# Reading a Nanobody Interface on an Empedobacter Carrier Domain-Containing Protein

## An exposed phenylalanine and its acidic neighbor

The most distinctive residue of this site is a phenylalanine in one of the target's loops, ringed by greasy side chains from a nanobody. The target is a carrier domain-containing protein from Empedobacter, and the sequence shown may be only one domain of it. Every structure and outcome here is computed by a prediction model; none was measured in the lab.

Target sequence: MTLTDSIGKIITEIKYCYNPENKYGLQEFESFIKIDNDKLIQIPYFPTEEWNESETLKKFELARKVESKLIELILNLKIINYHFKYFENELDEMEKAIIELENGLYITEKNGPFGLTDVDLHSMHTIEFLKLKENIESEFEIKPLIIQ

Starting nanobody: QVQLQESGGGLVQPGGSLRLSCAASGFTVDRSIVGWFRQAPGKEREFVAASRPRYRTTNYADSVKGRFTISTDNAKNTVYLQMNSLNSGDTAVYYCAALVAEYDSSGNYVRRTYWGQGTQVTVSS

In silico complex, binder last:
Amino acid sequence: MTLTDSIGKIITEIKYCYNPENKYGLQEFESFIKIDNDKLIQIPYFPTEEWNESETLKKFELARKVESKLIELILNLKIINYHFKYFENELDEMEKAIIELENGLYITEKNGPFGLTDVDLHSMHTIEFLKLKENIESEFEIKPLIIQ
Amino acid sequence: QVQLQESGGGLVQPGGSLRLSCAASGFTVDRSIVGWFRQAPGKEREFVAASRPRYRTTNYADSVKGRFTISTDNAKNTVYLQMNSLNSGDTAVYYCAALVAEYDSSGNYVRRTYWGQGTQVTVSS
């Protein structure tokens, strides 16, 4: 399944994989997102990423369900687009995509390398996202997967 | 295998300076996120400094801002922490850390944090 295949699909479930013994446990915190009550995706690093469904399902079954106000906001929303950060036209491989959802909601995994005690899903609305793009340093650019 | 080895810790007087080094192997420092953490006795490990060498960006804890400088040498694949104007509050074990992008056994792209074994810094009068 490619990223383009997920556009227009509805988020129906989210689970987390998180190891609490590692307070800086970024390598073990991952969001697993079920779409259309069927396929599984993760927040991608690459525009060309493809999800291996059998391995993603295995991780999803081991992940735990976490209730939060953020999860309630994103359930039943469609995926509209993916946004990727570039430095001098080269993909920033250390940053996950920002997922654009319907109703002007954007989500990402918090990605602070060494202030990481609060690694989780984060959201922003369109105005915050536009400020992020406007305030980015000139060598950086945020580009959509799907040009609309 | 990813390995991080700290060196340069020791005893220093208040107001003194010290430079820590972290030799890295198994990944390229330039394409990673690298940093320093510290842990004083009876306290939780805390963030000190981080760098994204490729993008030449740095971030510091407020308690060390203006006194400490993180830097890298890509030719030596080494991370440094220059510590100036040291005080007793800086006494801790200092850990080098790296966030490395890699594929897991499932073929998924993940970021994983690796830690050094630590080096002791003691600031005493």
């Amino acid at each position: 399944m490619t990223l383009t295949d997920s556009i227009g699909k509805i988020i129906t479930e989210i689970k987390y994989c998180y190891n609490p013994e590692n307070k800086y446990g970024l390598q073990e915190f991952e969001s697993f997102i079920k779409i259309d009550n069927d396929k599984l995706i993760q927040i991608p690093y690459f525009p060309t990423e493809e999800w291996n469904e059998s391995e993603t399902l295995k991780k999803f079954e081991l992940a735990r369900k976490v209730e939060s106000k953020l999860i309630e906001l994103i359930l039943n929303l469609k995926i509209i687009n993916y946004h990727f950060k570039y430095f001098e036209n080269e993909l920033d491989e250390m940053e996950k995509a920002i997922i654009e959802l319907e109703n002007g909601l954007y989500i990402t995994e918090k990605n602070g390398p060494f202030g990481l005690t609060d690694v989780d899903l984060h959201s922003m609305h369109t105005i915050e996202f536009l400020k992020l793009k406007e305030n980015i340093e000139s060598e950086f650019e945020i580009k959509p997967l799907i040009i609309q | 295998q990813v390995q991080l080895q700290e060196s340069g810790g020791g005893l220093v007087q208040p107001g003194g300076s010290l430079r820590l080094s972290c030799a890295a192997s198994g990944f390229t420092v330039d394409r990673s996120i690298v940093g320093w953490f510290r842990q004083a006795p009876g306290k939780e490990r805390e963030f000190v400094a981080a760098s994204r060498p490729r993008y030449r960006t740095t971030n510091y804890a407020d308690s060390v801002k203006g006194r400490f400088t993180i830097s890298t040498d890509n030719a030596k694949n080494t991370v440094y922490l220059q510590m100036n104007s040291l005080n007793s509050g800086d006494t801790a074990v200092y850990y080098c850390a790296a966030l490395v992008a890699e594929y897991d056994s499932s073929g998924n792209y993940v970021r994983r944090t690796y830690w050094g074994q630590g080096t002791q810094v003691t600031v005493s009068s």

Numbers run sequentially along each chain, not by an antibody numbering scheme.

The phenylalanine is the target's Phe114. In the starting model, the nanobody's Ile33 (CDR1), Phe37 (framework), Ala50 (CDR2) and Leu99 (CDR3) all pack on it. Nearby runs an acidic target loop, where Glu90, Asp92 and Glu95 form salt bridges with the nanobody's Arg31, Arg52 and Arg54. Met94 sits in the same loop and offers a nonpolar patch.

Each candidate below alters the parent sequence, meaning the best design so far. A candidate replaces its parent only if it is predicted to bind better.

## The Phe114 contact and the long CDR3

The first candidate changes Ile33 to Val in CDR1. Here's what Ile33 to Val does to this binder: it is predicted to keep affinity unchanged, so the parent stays. Ile33 packs on the target's Met94 and Phe114, and Val33 does the same. Both side chains are branched and nonpolar, so losing one carbon probably costs little.

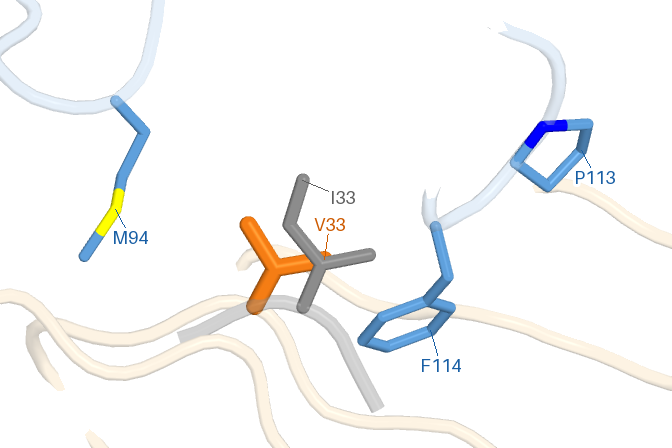
Ile33 to Val beside the target's Met94, Pro113 and Phe114, with the old side chain in gray, the new one in orange and target residues in blue. Here and below, any dashes link polar atoms that lie close in one sampled model; only those that persist from model to model count as bonds in the text.

The next candidate changes Ser106 to Ala in CDR3. For the Ser106 to Ala variant, we'd expect binding to be on par with the parent's, and the parent is kept. Ser106 hydrogen-bonds to the target's Glu55 and rests against it; Ala106 keeps only the packing. That hydrogen bond seems to contribute little here.

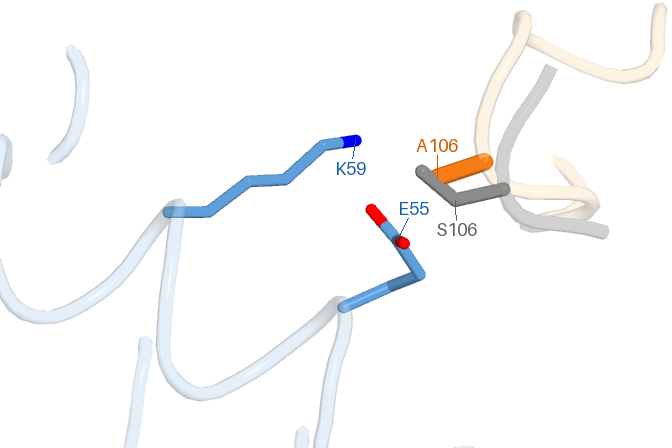
Ser106 to Ala near the target's Glu55 and Lys59.

Further along CDR3, a candidate changes Arg112 to Ser. Following Arg112 to Ser, the modelled complex with the target is equally stable, and the parent carries on. Arg112 only grazes the target's Gln27, and Ser112 has no steady contact at all. With so little contact to begin with, there is probably not much to lose.

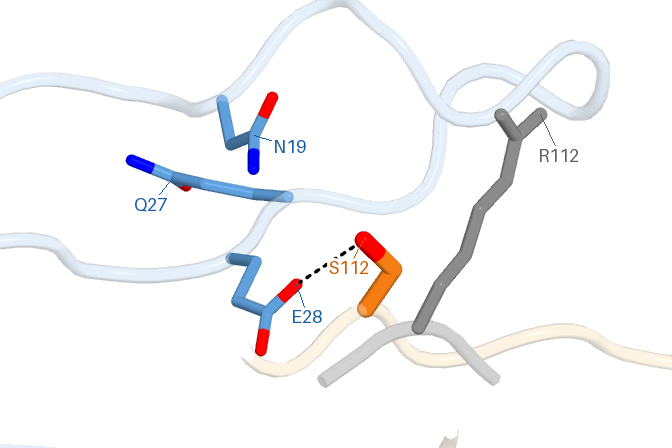
Arg112 to Ser near the target's Asn19, Gln27 and Glu28.

Now two CDR3 changes come together: Asp104 to Tyr and Tyr109 to Val. Scoring of the pair against the target places it level with the parent sequence, as a prediction, and the parent remains. Asp104 gives up a salt bridge with the target's Lys59, and Tyr104 finds no steady contact. Val109 still packs on the target's Phe46 but loses Tyr109's hydrogen bond to Glu93. The nanobody's Tyr103 picks up a bond to Glu93, which may offset part of the loss.

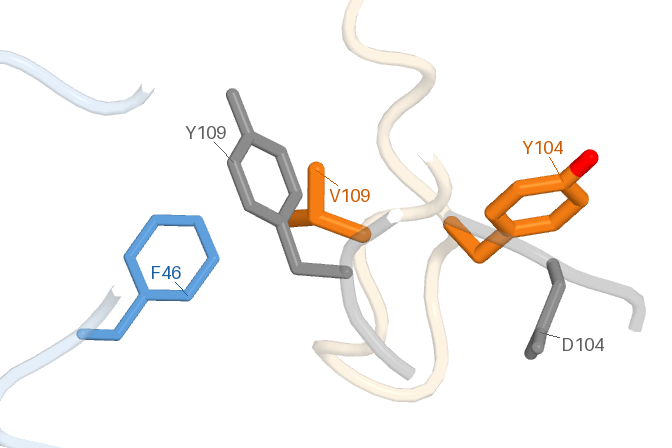
Tyr109 to Val and Asp104 to Tyr, with the old binder laid onto the new pose and the target's Phe46 drawn.

The next candidate changes Arg111 to Gln, also in CDR3. Affinity annotation (Arg111 to Gln): a predicted improvement over the parent sequence, so Gln111 is carried forward. Arg111 packs on the target's Tyr45 and Met94. Gln111 keeps both contacts, and its side chain adds hydrogen bonds to Tyr45, Lys110 and the backbone of Met94. The pose shifts, and two polar contacts disappear: Arg31 with Glu90 and Tyr109 with Glu93. A neutral amide probably suits a spot beside the target's Lys110 better than a second positive charge does.

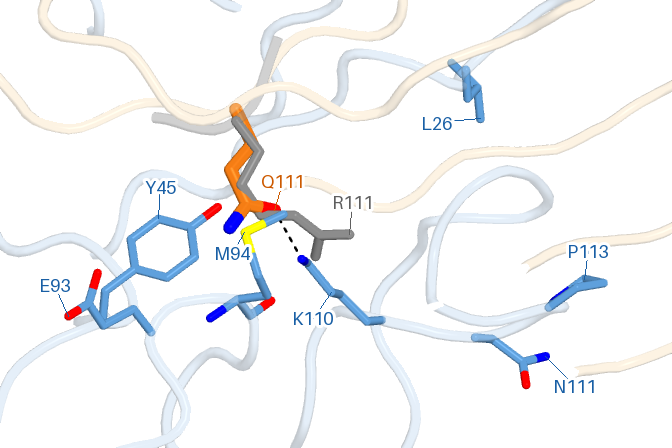
Arg111 to Gln among the target's Leu26, Tyr45, Glu93, Met94, Lys110, Asn111 and Pro113.

## CDR2 over Phe87, CDR1 and the end of CDR3

This candidate pairs Tyr55 to Phe in CDR2 with Val110 to Pro in CDR3. As a result of the two changes, predicted affinity toward the target is lost, and the parent stays. Phe55 packs on the target's Phe87, Asp92 and Phe140 just as Tyr55 does, and residue 110 has no steady contact either way. The contacts at these positions don't explain the decline. The pose does shift, and proline's rigidity may play a part, but the pair cannot be separated.

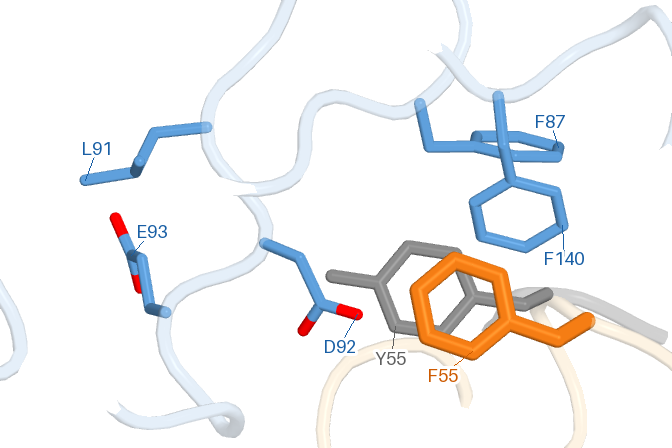
Tyr55 to Phe near the target's Phe87, Leu91, Asp92, Glu93 and Phe140.

Back in CDR1, a candidate changes Ile33 to Leu. Here's what Ile33 to Leu does to this binder: affinity is predicted to hold steady, and the parent is retained. Ile33 now packs on the target's Met94, Phe114 and Leu116, while Leu33 keeps only Phe114. In the shifted pose, the nanobody's Phe37, Ala97 and Leu99 gain contact with Phe114. One nonpolar arrangement seems to stand in for another.

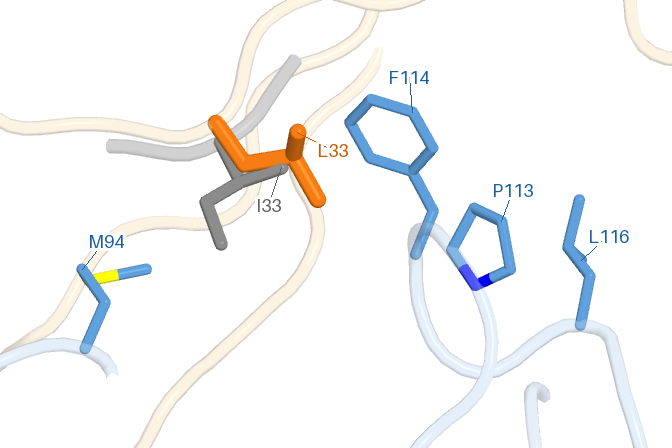
Ile33 to Leu near the target's Met94, Pro113, Phe114 and Leu116.

Near the end of CDR3, a candidate changes Thr113 to Ala. For the Thr113 to Ala variant, we'd expect binding to be stronger than the parent's, and Ala113 is carried forward. The backbone of Thr113 hydrogen-bonds to the target's Glu28; in the new model that bond gives way to Ala113 packing on Leu26. Elsewhere, the side chain of Tyr55 gains a bond to the backbone of Glu93, while Leu99 and Gln111 lose their packing on Met94. A small nonpolar side chain plausibly sits more easily against leucine.

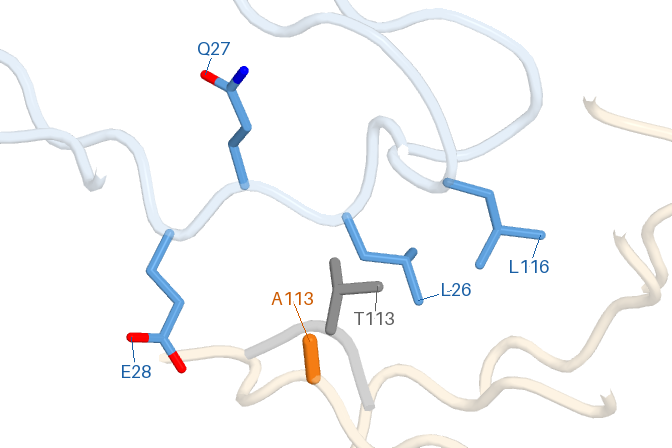
Thr113 to Ala near the target's Leu26, Gln27, Glu28 and Leu116.

Next, a CDR1 candidate changes Ser32 to Tyr. Following Ser32 to Tyr, the complex with the target is predicted to be less stable, and the parent is kept. Ser32 makes only glancing contact with the target's Met94, and Tyr32 packs on it properly. Yet Ile33 loses Leu116, and Phe37 and Phe47 both lose Thr117. The larger ring may disturb its neighbors more than its own contact repays.

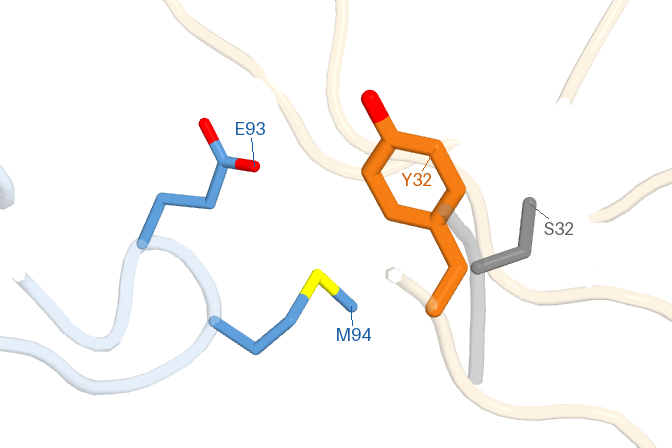
Ser32 to Tyr near the target's Glu93 and Met94.

## The faces of CDR2 and CDR3

Two changes come together here: Tyr55 to Ile in CDR2 and Tyr109 to Phe in CDR3. Scoring of the pair against the target places it above the parent sequence, as a prediction, and both are carried forward. Ile55 keeps the target's Phe87 and Phe140 but gives up Asp92, Met94 and the bond to the backbone of Glu93. Phe109 still packs on Tyr45 and Phe46, without Tyr109's own bond to the Glu93 backbone. As the pose shifts, Arg31 regains its salt bridge with Glu90. Purely nonpolar side chains may suit these largely aromatic surfaces, though the credit cannot be divided between the two.

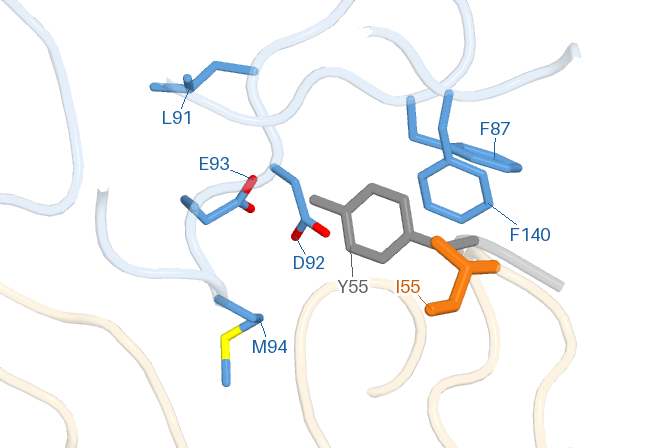
Tyr55 to Ile near the target's Phe87, Leu91, Asp92, Glu93, Met94 and Phe140.

The following candidate changes Ile55 to Phe and Gln111 to Lys. Affinity annotation (Ile55 to Phe with Gln111 to Lys): a predicted decline from the parent sequence, which therefore stays. Phe55 adds packing on the target's Asp92. Lys111 keeps Tyr45 and Met94 and reaches Gly115 and Leu116. Meanwhile, Arg54 loses a bond to the backbone of Glu90, and Asn108 loses one to Thr56. Restoring a positive charge at position 111 may be unfavorable, but the larger ring at 55 is an equally open suspect.

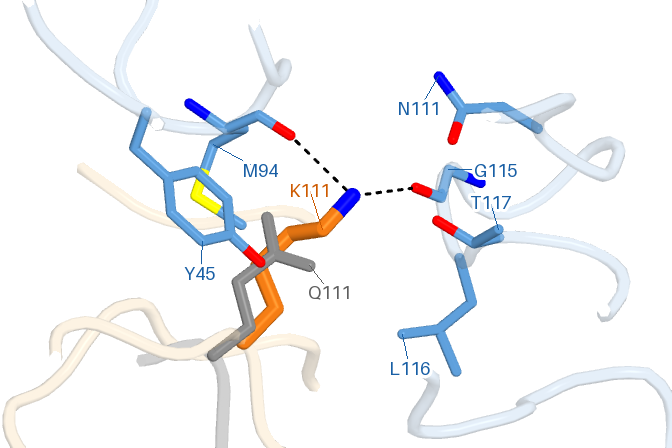
Gln111 to Lys near the target's Tyr45, Met94, Asn111, Gly115, Leu116 and Thr117.

Another pair changes Arg54 to Leu in CDR2 and Asn108 to Met in CDR3. As a result of the two changes, predicted affinity toward the target is gained, and both are carried forward. Arg54 gives up a salt bridge with the target's Glu90 and several hydrogen bonds, while Leu54 packs on Phe87 and Asp92. Met108 trades Asn108's contacts with Trp51 and Asn52, and its bond to Thr56, for packing on Phe32, Gln42, Thr56 and Lys59. Added nonpolar coverage may outweigh the lost polar contacts; which change matters more is unknown.

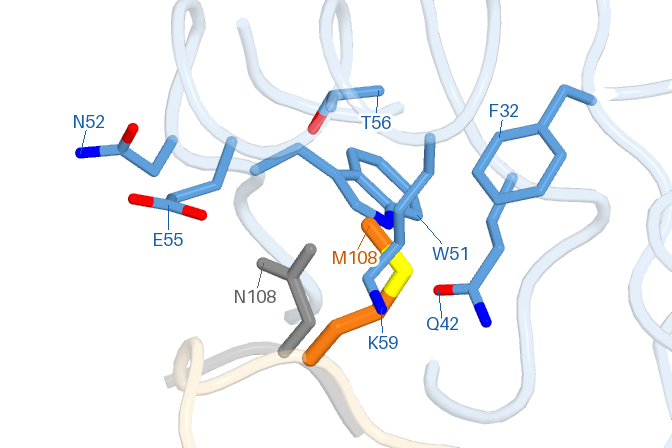
Asn108 to Met among the target's Phe32, Gln42, Trp51, Asn52, Glu55, Thr56 and Lys59.

## The acidic loop, Phe46 and Phe114 again

This candidate changes Arg31 to Gln in CDR1 and Ser106 to Asn in CDR3. Here's what the pair does to this binder: it is predicted to lower affinity, so the parent remains. Arg31 holds a salt bridge with the target's Glu90 and a bond to the backbone of Leu91, whereas Gln31 merely brushes Met94. Asn106 packs on Glu55 as Ser106 does. Losing a positive charge beside an acidic loop is a likely cause, though the pair leaves some doubt.

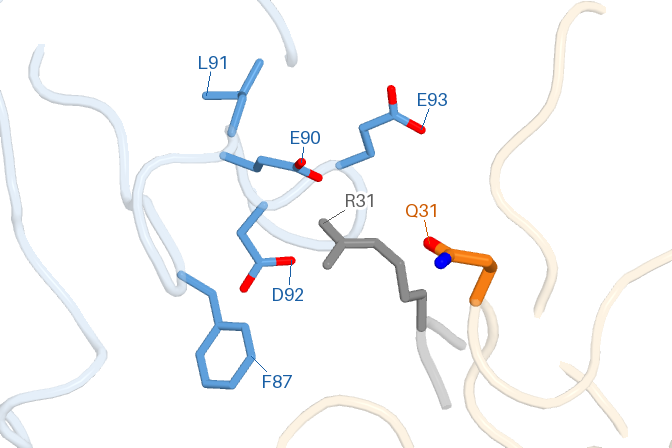
Arg31 to Gln near the target's Phe87, Glu90, Leu91, Asp92 and Glu93.

A single CDR3 change follows, Phe109 to Leu. For the Phe109 to Leu variant, we'd expect binding to be far weaker than the parent's, and the parent stays. Phe109 packs on the target's Tyr45, Phe46 and Glu93, and its backbone hydrogen-bonds to Gln42. Leu109 keeps only Tyr45 and Phe46, while neighboring Met108 lets go of Phe32, Thr56 and Lys59. Losing the aromatic ring probably unsettles this part of CDR3, although Val109 came out level in an earlier parent, so the effect seems to depend on context.

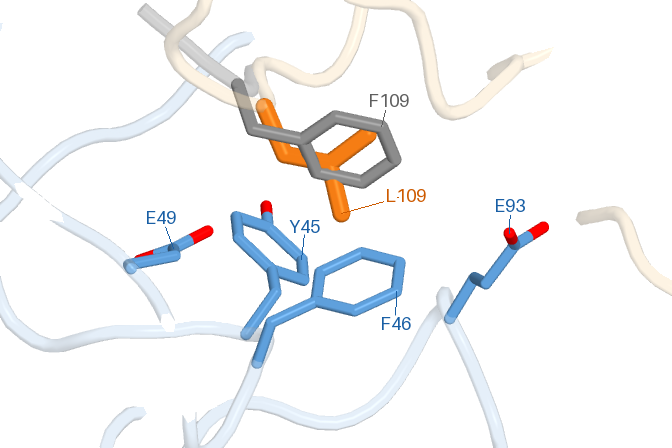
Phe109 to Leu near the target's Tyr45, Phe46, Glu49 and Glu93.

Ile33 to Val returns, now in a much-changed parent. Following Ile33 to Val, the modelled complex with the target is equally stable, and the parent is kept. Both side chains pack on the target's Met94, Pro113 and Phe114. As before, the small loss of bulk appears to be tolerated.

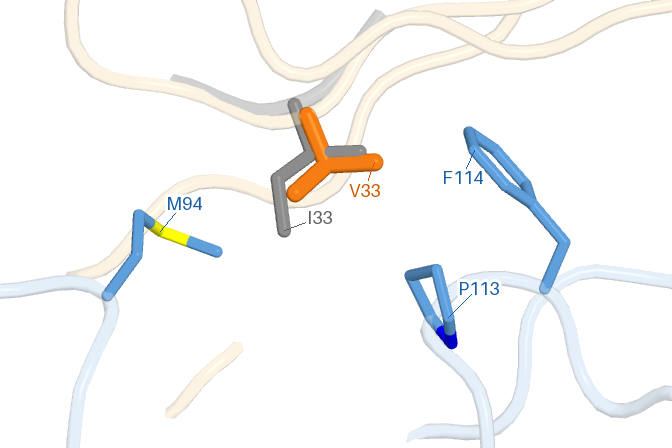
Ile33 to Val near the target's Met94, Pro113 and Phe114.

## The whole interface

The overall best design carries Leu54, Ile55, Met108, Phe109, Gln111 and Ala113, and is predicted to bind far better than the starting nanobody.

Final nanobody: QVQLQESGGGLVQPGGSLRLSCAASGFTVDRSIVGWFRQAPGKEREFVAASRPLIRTTNYADSVKGRFTISTDNAKNTVYLQMNSLNSGDTAVYYCAALVAEYDSSGMFVQRAYWGQGTQVTVSS

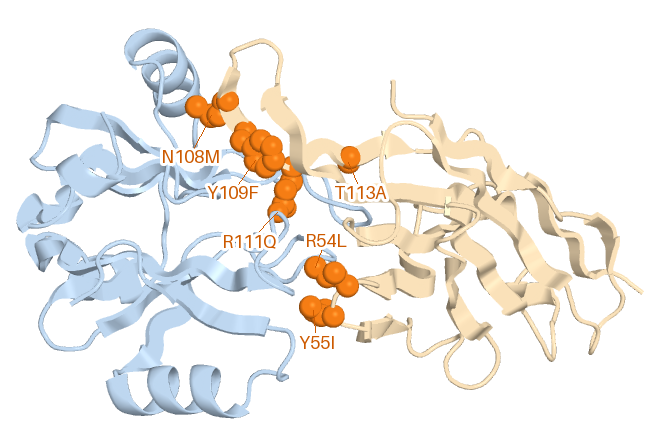
The whole final complex, with the target in pale blue, the binder in pale orange and the side chains that differ from the start as orange spheres.

## What this target wants from a binder

Around the target's Phe114 and Met94, the predictions favor a nonpolar residue at position 33; Ile, Val and Leu come out alike. Bulk at neighboring position 32 is best avoided, since Tyr there is predicted to weaken binding.

Facing the acidic loop, keep positive charge in CDR1 and CDR2. Arg31 pairs with Glu90, and Arg52 pairs with Asp92 and Glu95. The case for Arg31 rests on a paired change, and Arg52 was never varied. Not every arginine is needed: Leu54 belongs to a favored pair.

Over Phe87 and Phe140, Ile55 is part of a favored pair, while Phe55 appears in two weaker ones, so the preference is suggestive rather than isolated.

In CDR3, favor Phe at 109, where Leu alone is predicted to be very costly, and a long nonpolar Met at 108, with its share of the credit unsettled. Use neutral Gln at 111: it is favored over Arg directly, and over Lys only within a pair. A small Ala suits 113. Position 106 tolerates Ala, so its hydrogen bond to Glu55 is a poor place to seek gains.